Mutating a minibinder against a bacterial acylphosphatase

Our target was the acylphosphatase from Negativicutes, with this sequence: MADLVRYFGTATGRVQGVGFRMFVQQNALELGITGWVKNMDDGTVTMEVQGTQEAIDRLEEVIRQGNYFIKVQSFGLEVRDVIAMERRFDIRY

We began from this 66-residue minibinder: EQSIEQSIKFMLADFPQEIKQAKNPEEAVEIAKEYIENFKEYGISEEELEAFKRAVLKELIKHLSQ

The predicted pose of the binder on its target:
């Protein structure tokens, strides 16, 4: 019944070494979003997020807001095919 | 309030996991320096900075002692 969508996301700004991956994971889990998040060697953070459009819109809002140390300069989402039976949100290294 | 405390919690949860991926002790030290430098922000008290430094250095020393 739930209509799932999936996106690949890229965050730039002050997003590494500031707890951003844990921030994303915690918020994703609270919203019922599955996927992963990873620090990239170029200083960006990438992710894949799967859930309802409403949950992903909320996650994007939270990401763009950041927190005291997390300062997102840009955040972009690109549609991806849904993955069946995904139940986790993992931090990748 | 809870926002800055939660932000600190996220940094201190992420830091130990990141240094586990360090290829050598020098990289782990550079990661620790990065976290401490990122923690420095307008409005952070000297007491908060010192407490954060101690937490980061404790984890770094634990890692390097393995």
């Amino acid at each position: 019944m739930a209509d799932l969508v999936r996106y690949f996301g890229t965050a730039t700004g002050r997003v590494q070494g500031v707890g951003f991956r844990m921030f994303v994971q915690q918020n994703a889990l609270e919203l019922g979003i599955t996927g992963w998040v990873k620090n990239m060697d170029d200083g960006t953070v990438t992710m894949e997020v799967q859930g309802t459009q409403e949950a992903i819109d909320r996650l994007e809002e939270v990401i763009r807001q950041g927190n005291y140390f997390i300062k997102v300069q840009s955040f972009g989402l690109e549609v991806r095919d849904v993955i069946a039976m995904e139940r986790r949100f993992d931090i990748r290294y | 309030e809870q926002s800055i405390e939660q932000s600190i919690k996220f940094m201190l949860a992420d830091f130990p996991q990141e240094i586990k991926q360090a290829k050598n002790p020098e990289e782990a030290v550079e990661i620790a320096k990065e976290y401490i430098e990122n923690f420095k922000e307008y409005g952070i008290s000297e007491e908060e900075l010192e407490a954060f430094k101690r937490a980061v250095l404790k984890e770094l020393i634990k890692h390097l002692s393995q």

Every structure and every change in binding here was predicted by computation, and none was measured.

The first candidate carried F10Y, Y35M and N38D, and its predicted binding was severely impaired. In the starting binder, F10 lay against target G19, M22, F23 and Q26, while Y35 covered target G17. Binder N38 hydrogen-bonded to the target backbone at R14, Q16 and G17. The candidate had no reliable placement, so we could not single out a culprit. The starting design remained the template, meaning the best design so far, on which each candidate was built.

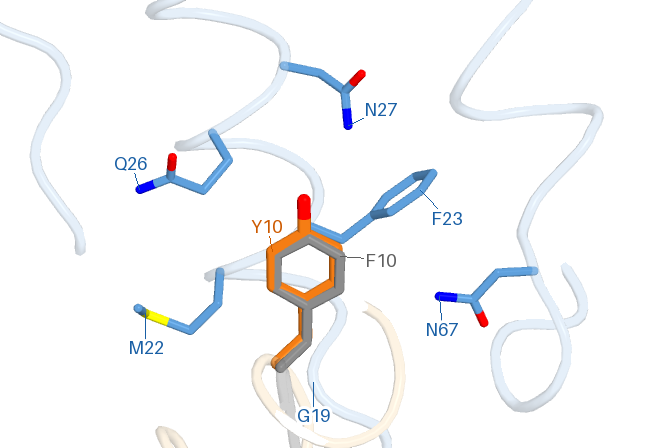
F10Y near target G19, M22, F23 and Q26, with the old side chain in gray, the new one in orange and target residues in blue. Dashes in these pictures mark polar contacts in a single prediction; the discussion ignores those that don't recur across predictions.

With E18I, the predicted hold on the target loosened sharply. Binder E18, on the first helix, had formed a salt bridge with target R21, and the variant could not be docked convincingly. Perhaps a branched, greasy side chain fitted badly beside that arginine; the result did not establish that the bridge itself was essential.

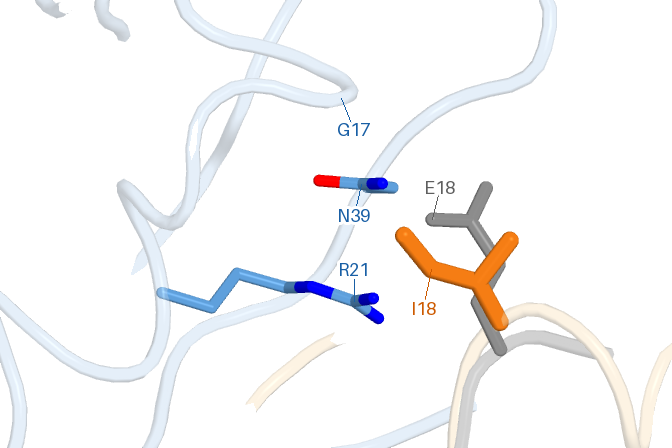
E18I beside target G17, R21 and N39.

When M11F was introduced, the modelled complex was much weaker. Binder M11 had nestled against target V18 and F69, and with phenylalanine no trustworthy arrangement emerged. Presumably the flexible methionine fitted a space that a rigid ring could not. We kept the template.

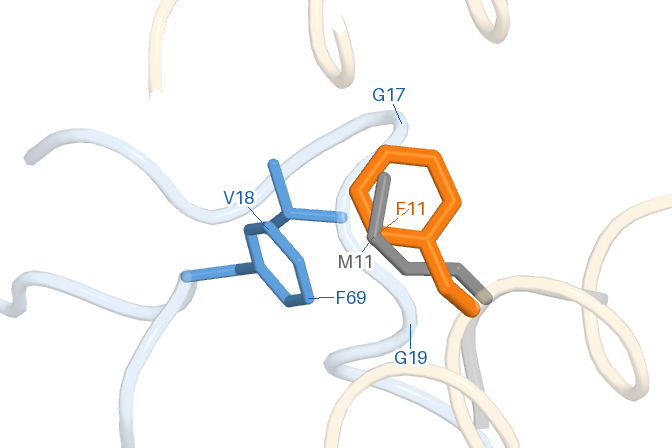
M11F among target G17, V18, G19 and F69.

When Q21H was applied, contact with the target was expected to strengthen. Both the old glutamine and the new histidine rested on target Y93. A flat imidazole may have suited the tyrosine ring better, although the contacts alone did not show why. This became the template.

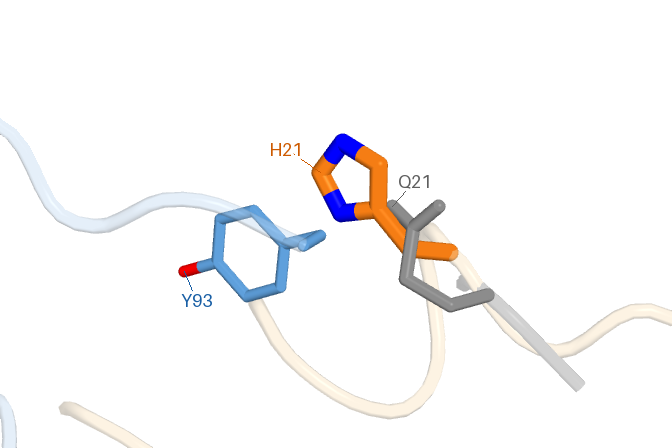
Q21H next to target Y93.

So, the variant with F10Y, D14E and E30A versus the template: the variant was predicted to bind tighter. Binder Y10 kept the phenylalanine's partners, and position 30 made no steady contact either way. The visible change was at binder position 14. Aspartate had already paired with target R21, but glutamate, one carbon longer, also hydrogen-bonded to the backbone of G19, F20 and R21. The exposed amides at the start of a helix are a natural home for a carboxylate, so that reach plausibly helped, though D14E was not tested alone. All three mutations were carried forward.

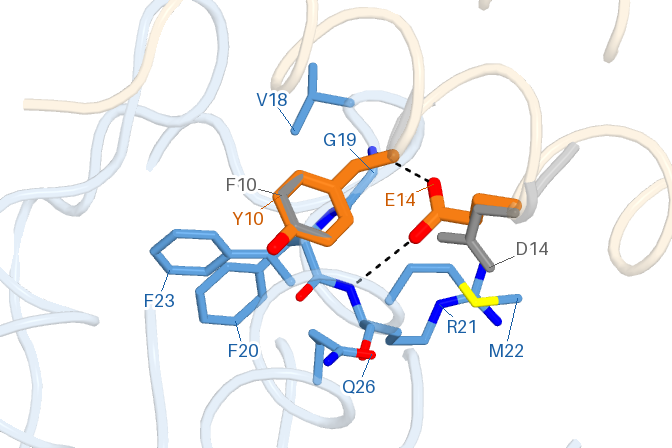
D14E and F10Y against target V18 through F23 and Q26.

Carrying E1V and G43P, the binder was essentially unchanged in predicted binding. Its first residue only grazed target Q65, before and after. Binder P43 took over a backbone hydrogen bond to target Y68 from Y42, which now leaned on Y68 and F69 while binder I44 lost both. Contacts seemed merely to have been traded, and the template stood.

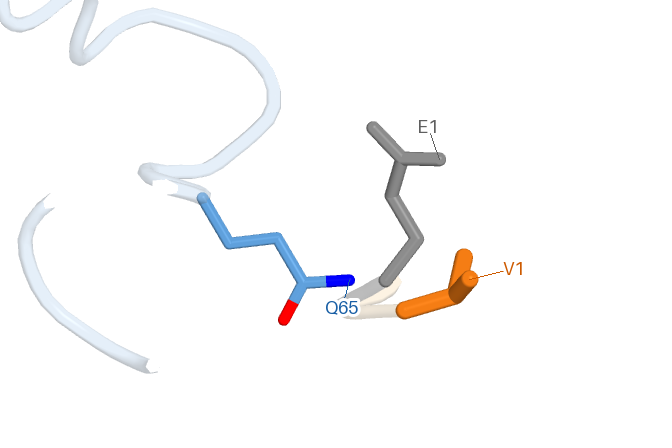
E1V near target Q65.

With E18A and Y42A, the computed hold tightened. Binder A18 gave up the salt bridge to target R21, and A42 exchanged a backbone hydrogen bond to target Y68 for contact with F69. Meanwhile, binder E14 gained a hydrogen bond to the backbone of target M22, and binder E34 reached target G17. Smaller side chains may have let the helices settle closer, though we could not divide the credit. The bridge from position 18 was evidently dispensable here, so isoleucine's earlier trouble more likely lay in its shape. This pair entered the template.

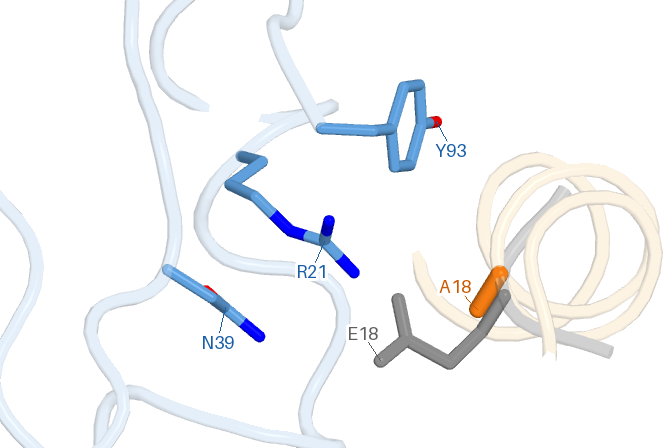
E18A near target R21, N39 and Y93.

When S3Y, F39A and A55T were introduced, the predicted complex was about as tight as before. Binder Y3 made new contacts with target N67 and Y68, including hydrogen bonds to their backbone, and binder A42 bonded to Y68 too. However, A39 largely let go of target F69, and binder S7 lost its hydrogen bond to N67. Position 55 stayed out of the interface. Gains may have offset losses, and we kept the template.

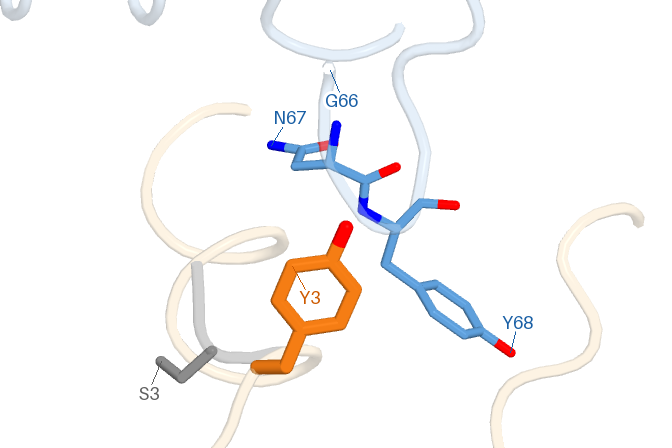
S3Y alongside target G66, N67 and Y68.

When H21F, Y35S and I44F were applied, the prediction was that contact would weaken greatly. Binder F21 still met target Y93, and F44 still met F69, but the small S35 scarcely reached G17. Binder E34 also lost G17, while N38 and E14 lost their bonds to the backbone of target Q16 and M22, respectively. Removing the tyrosine may have unsettled the grip on this loop, although either new phenylalanine could have contributed.

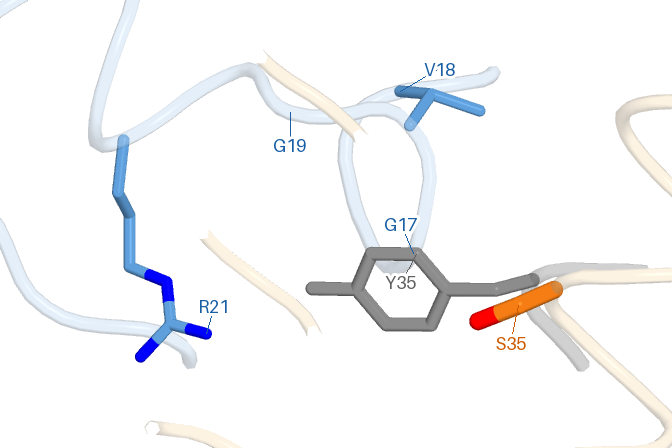
Y35S facing target G17, V18, G19 and R21.

So, the E14M variant versus the template: the variant was expected to bind more weakly. Methionine made contact with target R21, M22, I91 and Y93, but the salt bridge and the hydrogen bonds to the backbone from G19 to M22 were gone. This lone mutation was our clearest evidence that greasy contact did not replace the carboxylate, and E14 stayed.

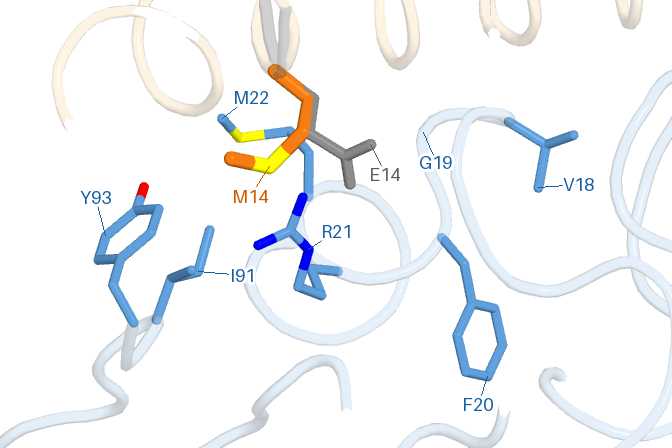
E14M among target V18 through M22, I91 and Y93.

Carrying S7I, E14R and A18F, the binder was badly impaired in predicted binding and found no dependable position. Isoleucine could not make the serine's hydrogen bond to target N67. Arginine brought positive charge to a site lined by backbone amides and target R21, and phenylalanine restored bulk at binder position 18. Any of these could have hurt.

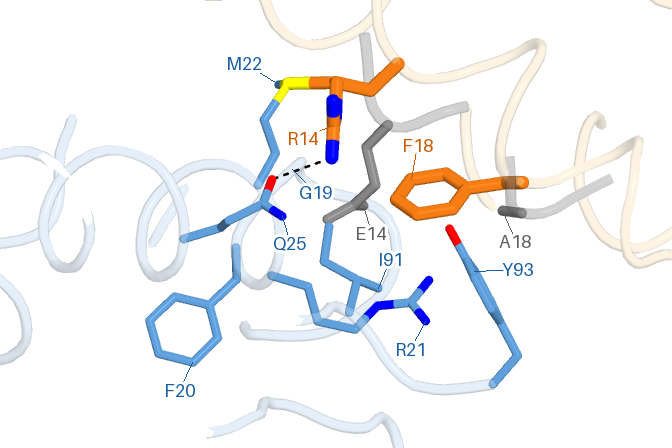
E14R and A18F near target G19 through M22, Q25 and Y93.

With E14V and E34S, the modelled hold loosened drastically. Binder V14 touched only target M22, with none of the glutamate's polar bonds, and S34 all but left target G17. A new hydrogen bond from binder Q2 to target N67 did not compensate. Losing the carboxylate was the likely main cause, though it was not isolated here.

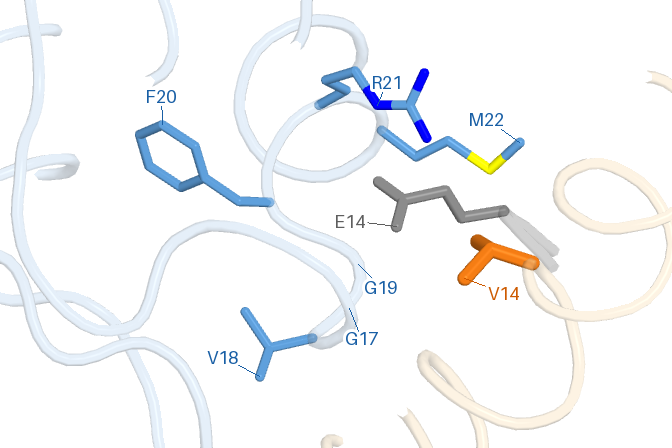
E14V opposite target G17 through M22.

When Q17D was introduced, the computed complex was hardly different. Binder Q17 had only brushed target Y93, whereas aspartate lay against it and made a hydrogen bond. Such a bond at the rim may barely repay the cost of displacing water. We left the template alone.

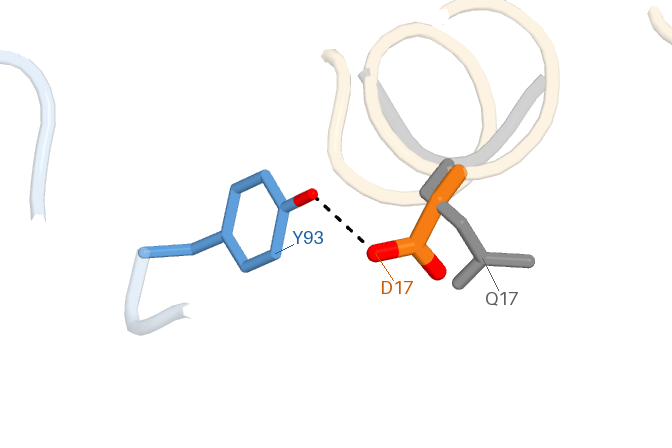
Q17D beside target Y93.

When I4Y, E14L and N38E were applied, contact was predicted to weaken substantially. The binder shifted on the target. Its Y4 added target F69 to its contact with Y68, and L14 moved over to target Q26. Binder E38 abandoned the asparagine's bonds to Q16 and G17, instead bonding to the backbone of V18 and G19 and pairing with R21. The site seemed to have recruited a substitute carboxylate, at the price of binder Y10 losing target M22 and Q26 and binder K23 approaching the like-charged target R88.

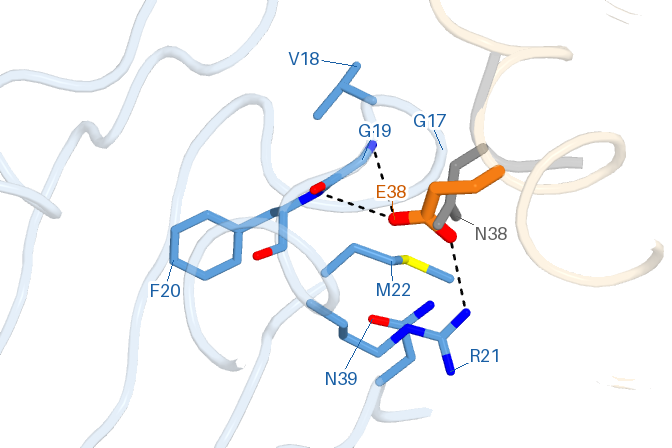
N38E near target G17 through M22 and N39, with the old binder laid onto the new pose.

So, the variant with E14S and N38G versus the template: the variant was predicted to bind far more weakly. No credible complex emerged. Serine was short and uncharged, and glycine had no side chain, so the binder had probably lost its hydrogen bonding along the target backbone from Q16 to M22. Glycine may also have softened its second helix.

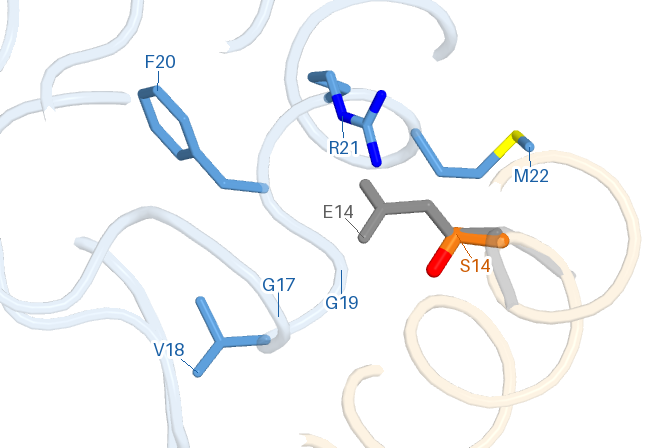
E14S near target G17 through M22, with the variant laid onto the earlier design's pose.

Carrying K9G, the binder was about the same in predicted binding. Neither lysine nor glycine at this first-helix position made lasting contact with the target, which probably explained the indifference. The mutation was not kept.

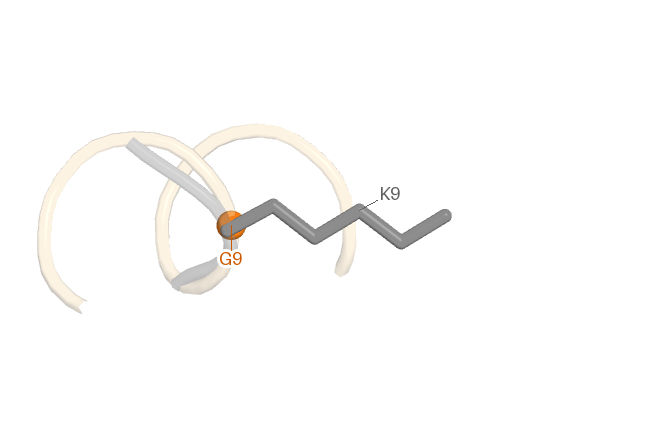
K9G, with no target residue close enough to be drawn.

With E14A, Y35F and A42L, the expected hold loosened severely, leaving no reliable pose to inspect. Alanine removed the carboxylate, phenylalanine removed a hydroxyl from the ring covering target G17, and leucine added bulk beside target F69. The earlier results made E14A the leading suspect, without clearing the other two.

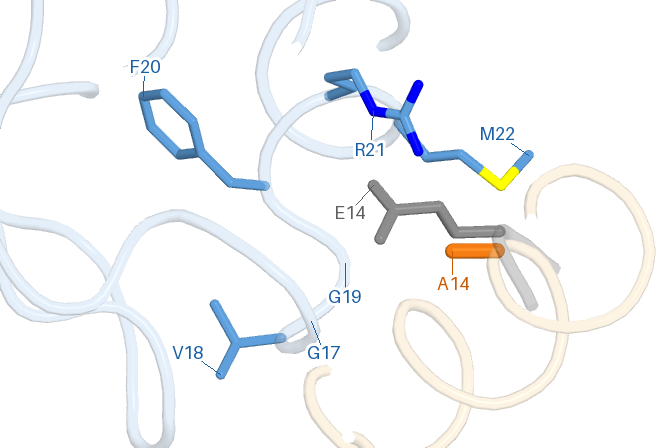
E14A facing target G17 through M22.

When K40R was introduced, the predicted complex was much the same. This exchange on the binder's second helix preserved the charge, and neither residue engaged the target steadily. The template stayed.

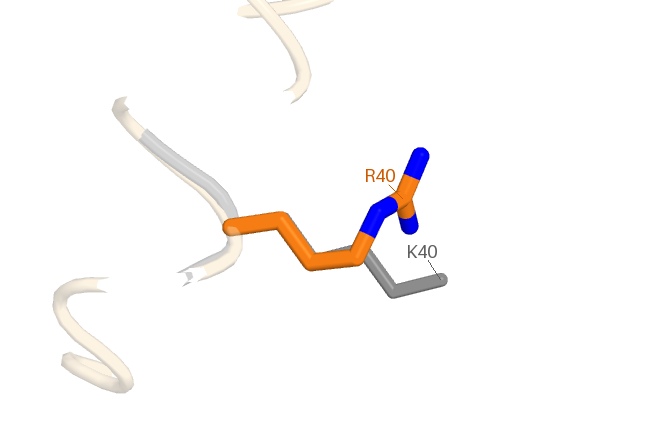
K40R, with no target residue near enough to be shown.

The best design overall was therefore the template carrying F10Y, D14E, E18A, Q21H, E30A and Y42A. It was predicted to bind far better than the start, with a confidently modelled interface.

Its sequence was: EQSIEQSIKYMLAEFPQAIKHAKNPEEAVAIAKEYIENFKEAGISEEELEAFKRAVLKELIKHLSQ

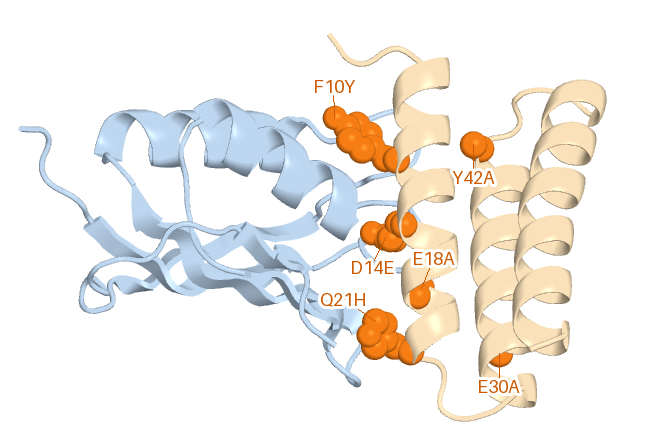
The final complex, with the target in pale blue, the binder in pale orange and the side chains that differ from the start as orange spheres.

So what did this target want? Above all, the predictions favored glutamate at binder position 14, meeting the target backbone from G19 to M22 and the charge of R21. Every candidate that replaced that glutamate fared worse. They also favored keeping the N38 amide and the Y35 ring against the target's Q16–V18 loop, although those positions were only changed alongside others.

Around that polar center, the favored binder had an aromatic ring at position 10 against target M22 and F23, flexible M11 between target V18 and F69, and H21 on target Y93. Binder I8, F39, A42 and I44 gave F69 a nonpolar surround, while S7 bonded to target N67 and E41 paired with target R14. Alanine at 18 and 42 was favored as a pair. The predictions argued against bulky hydrophobic residues at 18, a rigid ring at 11, and giving up the carboxylate at 14, and they offered little reward for extra contacts at the rim.